The starting design is a nanobody modelled against a sequence from a Piscinibacter sp. protein, the transcription regulator HTH AraC-type ligand binding domain-containing protein.

Starting nanobody: QVQLVESGGGLVQAGGSLRLSCAASRSVSSIFAMGWYRQAPGKQRELVADILISGRTKYADSVKGRFTIARDNAKNTAYLQMNSLKPEDTAVYYCNAGDLVNGLRELWGQGTQVTVSS

Target: MYKSYSTDEVSCIRKSDYWHEVIAQTILKVNVSSASDSSFSGRVDHWSLATASLTRLASAPQSYRRLAEHCRAEEAQVLVTVPVQSNVDFRQLGRSTRCSPGQFLVELSEEPYEFGYVGGVRNSVCEAVY

Computed backbone of the complex, before any changes:
């Protein structure tokens, strides 16, 4: 099943909470930070499969923090992240890495992490969740 | 076609109370946000109160402490309790709702008149 979500026609007072809820429902719970509240924007395309999901996430520059409380509230999942239009910095368990288009990350959702775009004004990734 | 049905407006003396309600005609599972805006004659439409499916609320400074917004997610209905009403609260009050899933964006009610006499 395919669904799409976009901030384009969401009123300004609702955009941040909308975006947090979209990510939580399509991928997992995180806290999202943006460099500018007035330019906060994003789009999600989401495909539900039998045992997995695929998400294309496109946005203005953002960073994501997955907190210990998020991990405790949700079942453990494995995520495969493929950068499309951005380099991504990923930090988990004291380790840092940079992932470029053409590479991929494997993320374990049961441990807190930080994930952020590096460079660019338009950023996108694909997420596969198992 | 999805519609918002507003009720509860009317004429009231200063210091009185009114309760507005707004029911969406759609399924309960898709309404992300509901709220009220108001427009007095010759003024621009302004936010009064907003409530998200999570329960998070926002209020205009001019109504904080006097107005309370709540929602019943099972009925897709929002309620605005307006206490300690003042003549400057006189306006047409419009219900507004926004969907999470891409389909219907924002819906507006037809408006209900609230008149506060001194």
């Amino acid at each position: 099943m395919y669904k799409s979500y976009s901030t384009d026609e969401v009123s300004c007072i609702r955009k941040s909470d909308y975006w947090h809820e979209v990510i939580a429902q399509t991928i997992l719970k995180v806290n999202v930070s943006s460099a500018s509240d007035s330019s906060f924007s994003g789009r999600v395309d989401h495909w539900s499969l039998a045992t997995a999901s695929l998400t294309r996430l496109a946005s203005a520059p953002q960073s994501y923090r997955r907190l210990a409380e998020h991990c405790r509230a949700e079942e453990a999942q494995v995520l495969v992240t493929v950068p499309v239009q951005s380099n991504v910095d990923f930090r988990q368990l004291g380790r840092s890495t940079r992932c470029s288009p053409g590479q991929f990350l494997v993320e374990l959702s049961e441990e807190p992490y930080e994930f952020g775009y590096v460079g660019g004004v338009r950023n996108s990734v694909c997420e596969a969740v198992y | 076609q999805v519609q918002l049905v507003e009720s509860g407006g009317g004429l009231v003396q200063a210091g009185g109370s009114l309760r507005l309600s707004c029911a969406a005609s759609r399924s309960v599972s898709s309404i992300f946000a509901m709220g009220w805006y108001r427009q007095a004659p010759g003024k621009q439409r302004e936010l009064v109160a907003d409530i998200l499916i999570s329960g998070r609320t926002k209020y205009a400074d001019s109504v904080k402490g006097r107005f309370t917004i709540a929602r019943d997610n099972a009925k897709n209905t929002a309620y605005l309790q307006m206490n300690s009403l003042k003549p400057e609260d006189t306006a047409v009050y419009y219900c507004n709702a926004g969907d999470l899933v891409n389909g219907l964006r924002e819906l507006w009610g037809q408006g209900t008149q609230v008149t506060v006499s001194s």

Numbering runs sequentially along each chain and follows no antibody scheme. All structures and effects described here are a structural model's predictions, plausible but untested by experiment.

The binder gathers around a helical stretch of the target. Target Arg14 is held by binder Ala33, Asp50, Asn96 and Glu106, while target Asp17 meets Leu52 and Arg56 of CDR2. CDR1's Phe32 lies across target Asp17, Tyr18 and Glu21, and CDR3 reaches from the helix to target strand residues Ser4 and Tyr5. Each round mutates the best binder so far, called the reference.

Round 1 tries G98V/L100F/V101Y in CDR3. Gly98 grazes target Arg14, and Val101 rests on target Tyr5. Leu100 covers target Tyr18, Glu21, Val22 and Gln25, with a backbone hydrogen bond to Tyr18. In the model, the combination appears to compromise binding severely. No reliable pose emerges, perhaps because three larger side chains crowd the interface.

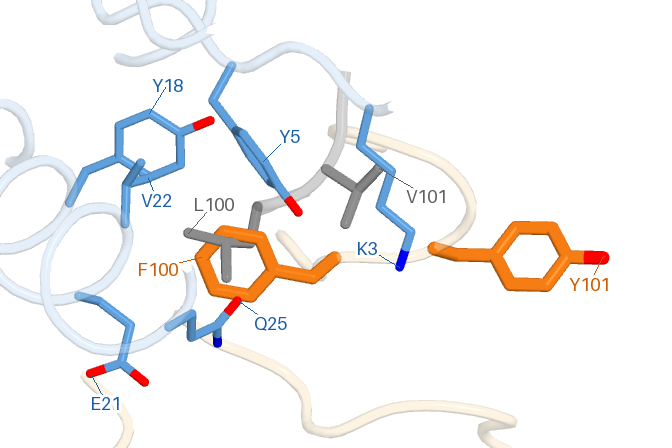
L100F/V101Y near target Tyr5, Tyr18 and Val22, with old side chains gray, new ones orange and target residues blue. Each close-up shows one of several predicted models, with close polar atoms joined by dashes; the text counts only contacts that most of the models share.

Round 2, I53K/L100I, changes Ile53, which has no steady contact, and the same helix-covering Leu100. The prediction places it below the reference. Lys53 forms a salt bridge with target Glu21, and Ile100 adds target Tyr5 but loses the backbone hydrogen bond. The pose shifts and packing on target Ile13 and Asp17 is reduced, which may outweigh the gains.

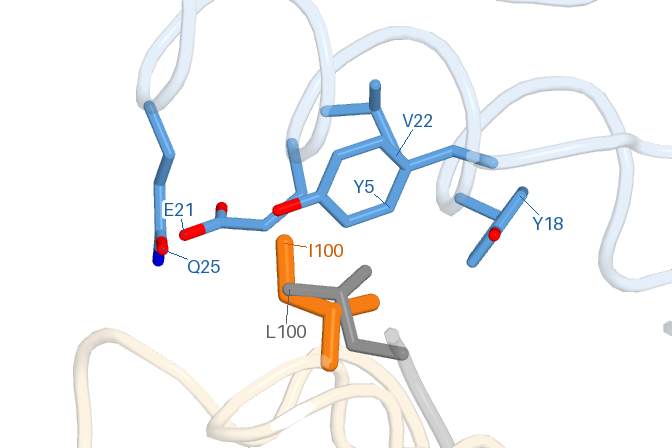
L100I beside target Tyr5, Tyr18, Glu21, Val22 and Gln25.

Round 3, G98K/L100N/R105Y, revisits Gly98 and Leu100 on the helix and replaces Arg105, which brushes target Glu9. The predicted outcome is a large loss of affinity, with no dependable pose. Lysine near the positive target Arg14 could be responsible, as could polar asparagine at a hydrophobic contact.

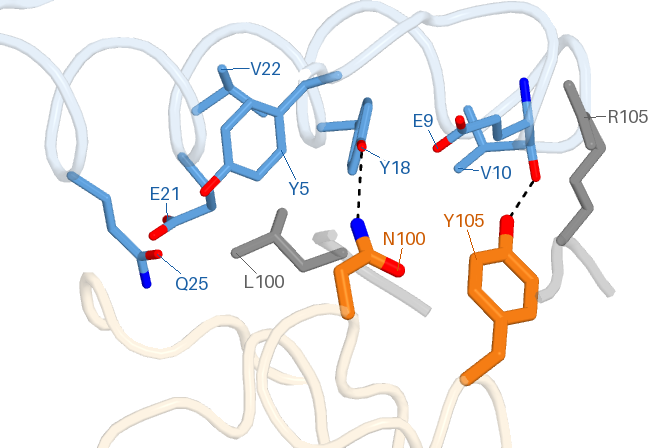
L100N/R105Y with target Glu9, Val10, Tyr18 and Val22.

Round 4 brings S29T/L52F/L100I. Ser29 has no stable partner, Leu52 leans on target Asp17, and Leu100 sits as before. For predicted binding, the set is beneficial, and it becomes the reference. The Thr29 backbone hydrogen-bonds to target Gln25, Phe52 spans target Arg14 and Asp17, and Ile100 reaches target Tyr5. Binder Lys58 also gains a salt bridge to target Asp17. Broader coverage by the aromatic ring plausibly helps, though no single mutation can be credited.

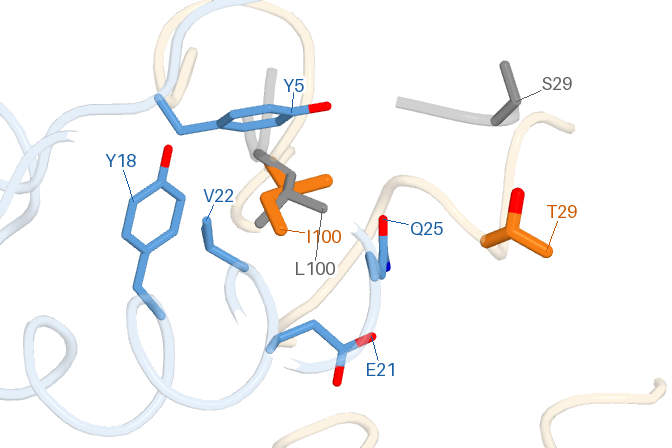
S29T/L100I with target Tyr5, Tyr18 and Gln25.

Round 5 tests A33G/F52L/L104M. Ala33 and Phe52 both touch target Arg14, Phe52 also meets target Asp17, and Leu104 contacts target Val10. Modelled binding appears to suffer greatly, and the binder cannot be placed with confidence. Trimming two side chains around that arginine probably removes support.

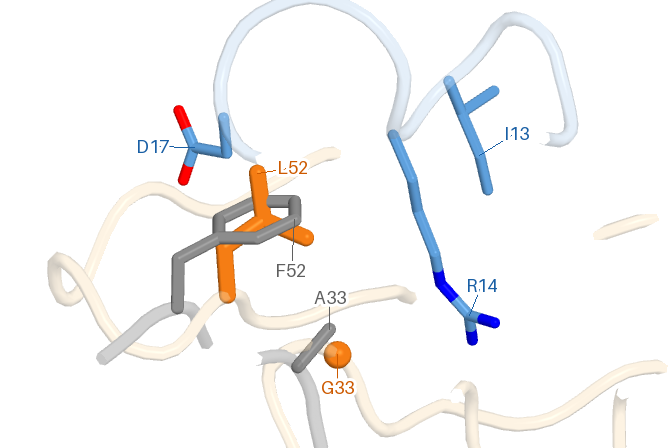
A33G/F52L beside target Ile13, Arg14 and Asp17.

Round 6 is G35L/I100V. Gly35 lies just within reach of target Arg14, while Ile100 covers target Tyr5, Tyr18, Glu21 and Val22. The calculation puts this pair far below the reference, without a settled pose. Leucine may not fit where glycine was, and valine may be too short for its patch.

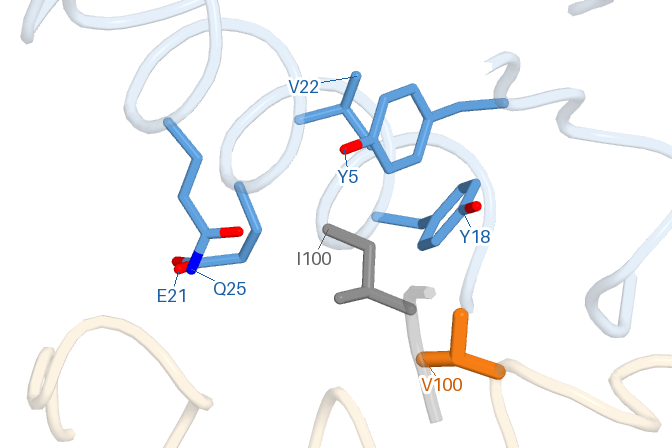
I100V with target Tyr5, Tyr18, Glu21 and Val22.

Round 7, I100L/L104I, swaps isomers at Ile100, on that same patch, and Leu104, on target Val10. Affinity is predicted to fall. Ile104 adds target Glu9 and Tyr18, and Leu100 trades target Glu21 for Gln25, but binder Phe32 and Ala33 lose their hold on target Arg14. Altered branching in CDR3 seems to unseat CDR1.

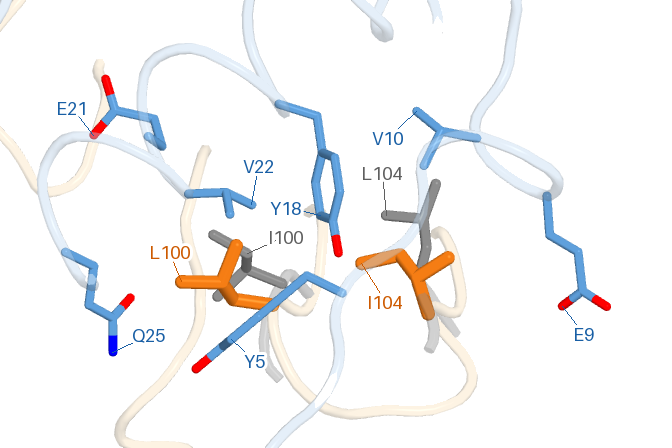
I100L/L104I among target Tyr5, Glu9, Val10 and Tyr18.

Round 8 introduces D50R/G103L. Asp50 forms a salt bridge with target Arg14, whereas Gly103 has no lasting contact. As far as computed binding goes, the pair is strongly detrimental. No trustworthy pose remains, and the likeliest cause is the charge reversal, which sets arginine against arginine.

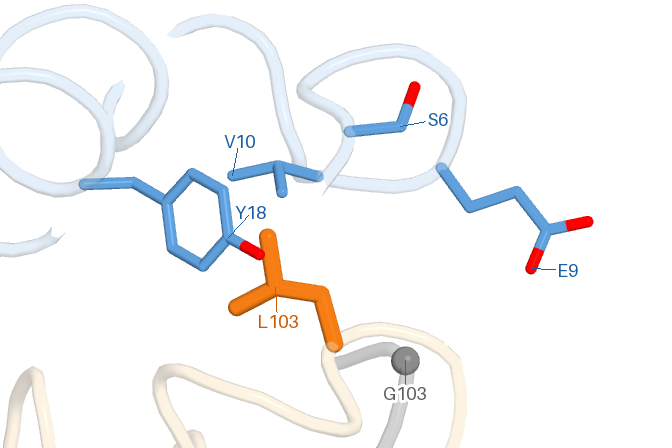
G103L, laid onto the reference pose, near target Ser6, Glu9, Val10 and Tyr18.

Round 9 tries I53F/A97Y, where Ile53 now rests on target Glu21 and Ala97 skims target Arg14. The model suggests weaker binding. Phe53 hardly reaches the glutamate, and Tyr97 finds no steady partner. Target Arg14 gains binder Tyr37 but loses Ala33 and Phe52, so the added bulk may disturb its surroundings.

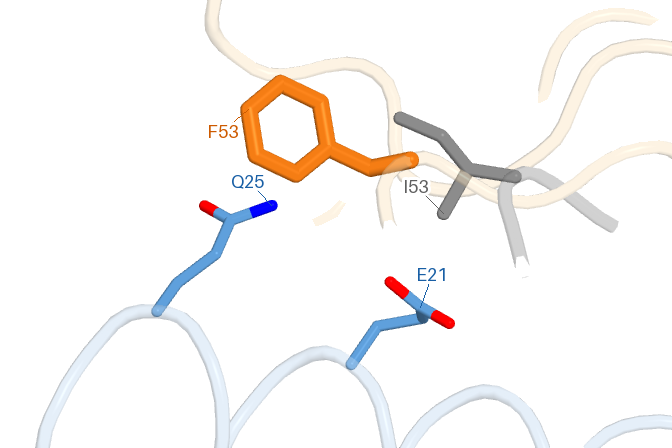
I53F beside target Glu21 and Gln25.

Round 10 is R56Q/A97S/V101T. Arg56 lies against target Asp17 in a salt bridge, Ala97 lightly touches target Arg14, and Val101 no longer has a regular contact. The prediction ranks it far beneath the reference and offers no convincing pose. Losing the charge pair is a reasonable, though unisolated, explanation.

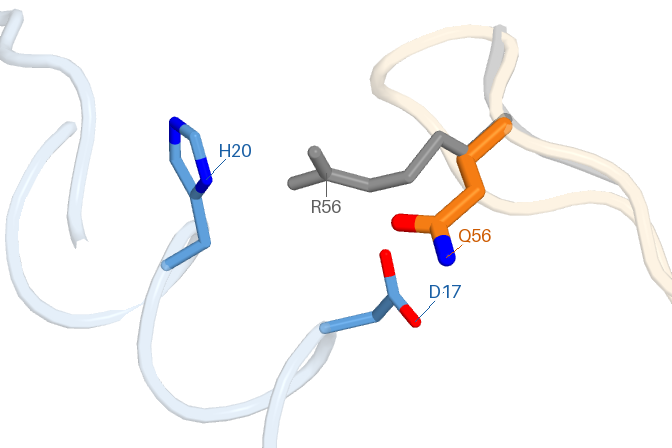
R56Q, laid onto the reference pose, with target Asp17 and His20.

Round 11, F32L/I100V, alters Phe32, now spanning target Arg14, Asp17, Tyr18 and Glu21, and Ile100 on its patch around target Tyr18. A steep drop in affinity is expected. The pose becomes uncertain, probably because two broad contacts shrink at once.

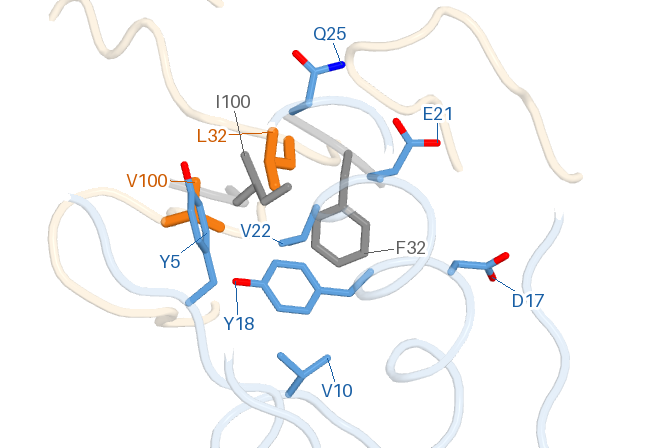
F32L/I100V with target Tyr5, Asp17, Tyr18 and Glu21.

Round 12 tests N102E/L104Y. Asn102 has no persistent contact in the reference, and Leu104 sits on target Val10. For modelled binding the pair is beneficial, and it is carried forward. Tyr104 covers target Glu9, Val10 and Tyr18, and the binder's Gly103 backbone hydrogen-bonds to that Tyr18, although binder Lys58 loses its salt bridge. Since Glu102 stays unengaged, the wider ring is the likelier contributor.

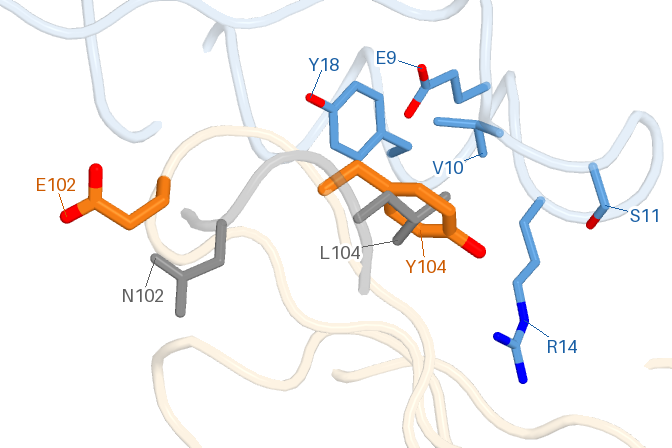
N102E/L104Y near target Glu9, Val10, Arg14 and Tyr18.

Round 13, R56Q/G98L, replaces Arg56, paired with target Asp17, and Gly98, at the edge of target Arg14. Binding appears badly compromised in the model, with no clear pose. Both positions have figured in earlier large losses, so the missing charge, crowding or both could be responsible.

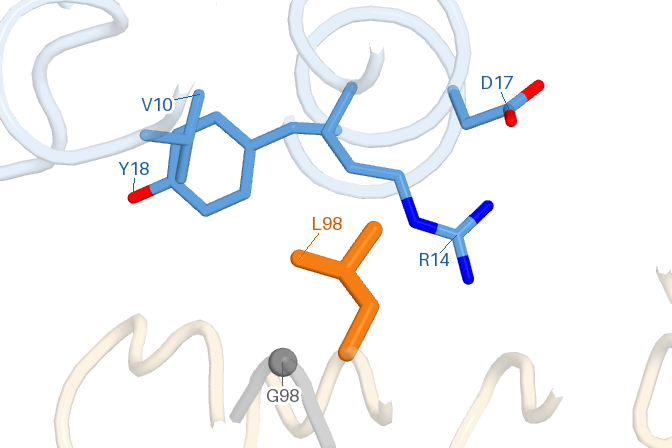
G98L among target Val10, Arg14, Asp17 and Tyr18.

Round 14, F32L/F52M, changes the two binder rings that share target Arg14 and Asp17. The computed result falls below the reference. Met52 keeps both contacts, but Leu32 gives up target Arg14 and Glu21, and binder Gly103 loses its hydrogen bond. This hints that position 32 needs a ring's breadth.

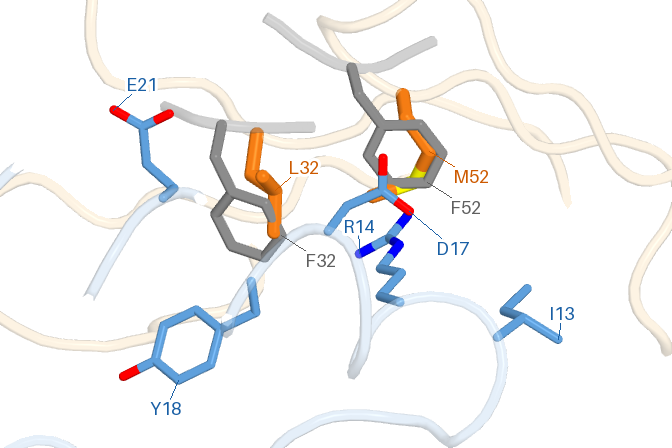
F32L/F52M with target Arg14, Asp17, Tyr18 and Glu21.

Round 15 tries T29D/I53K. Thr29 bonds through its backbone to target Gln25, and Ile53 now only grazes target Glu21. The predicted outcome is a gain of affinity, and both mutations are kept. Asp29 preserves the backbone bond but brings a like charge near target Glu21, while Lys53 lies along that glutamate and forms a salt bridge. The attraction probably outweighs the repulsion, though round 2 suggests that the lysine's value depends on its surroundings.

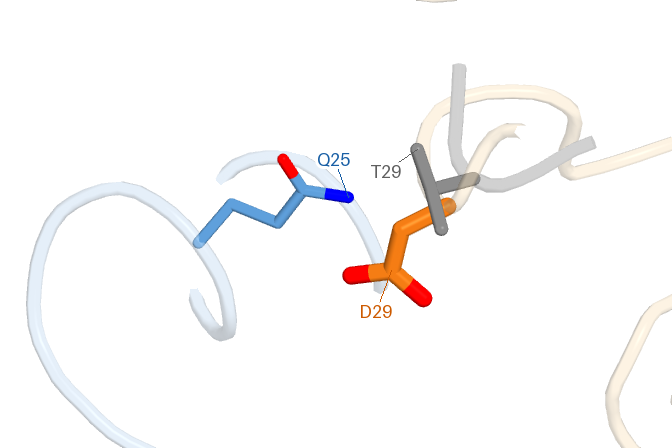
T29D beside target Gln25.

This design is the best overall and is predicted to bind far better than the start. It carries S29D/L52F/I53K/L100I/N102E/L104Y, and its interface is modelled with confidence.

Final nanobody: QVQLVESGGGLVQAGGSLRLSCAASRSVDSIFAMGWYRQAPGKQRELVADIFKSGRTKYADSVKGRFTIARDNAKNTAYLQMNSLKPEDTAVYYCNAGDIVEGYRELWGQGTQVTVSS

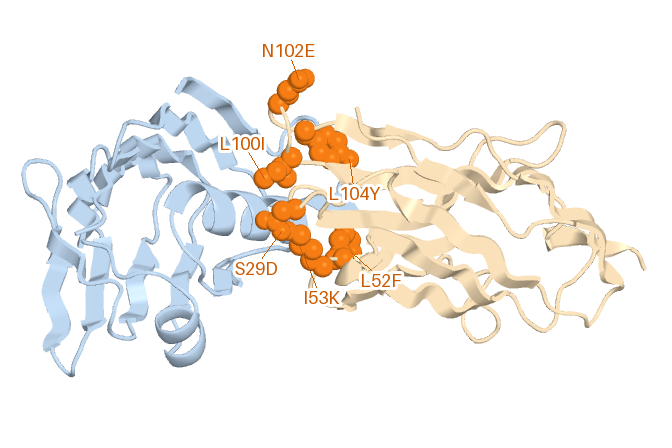
The final complex, with the target pale blue, the binder pale orange and side chains that differ from the start as orange spheres.

The predictions favor a binder that answers the helix's charges: Asp50 for target Arg14, Arg56 for target Asp17 and Lys53 for target Glu21. They also favor broad packing, with aromatic Phe32 and Phe52 on the helix, Ile100 across target Tyr5 and Tyr18, and Tyr104 covering target Glu9, Val10 and Tyr18 while hydrogen-bonding to target Arg14. Because mutations always come in groups, each preference is an inference. On that evidence, avoid removing or reversing the paired charges, shrinking the side chains at binder positions 32 and 100, or adding bulk at binder Gly35, Ala97 and Gly98, which seem to leave room for target Arg14.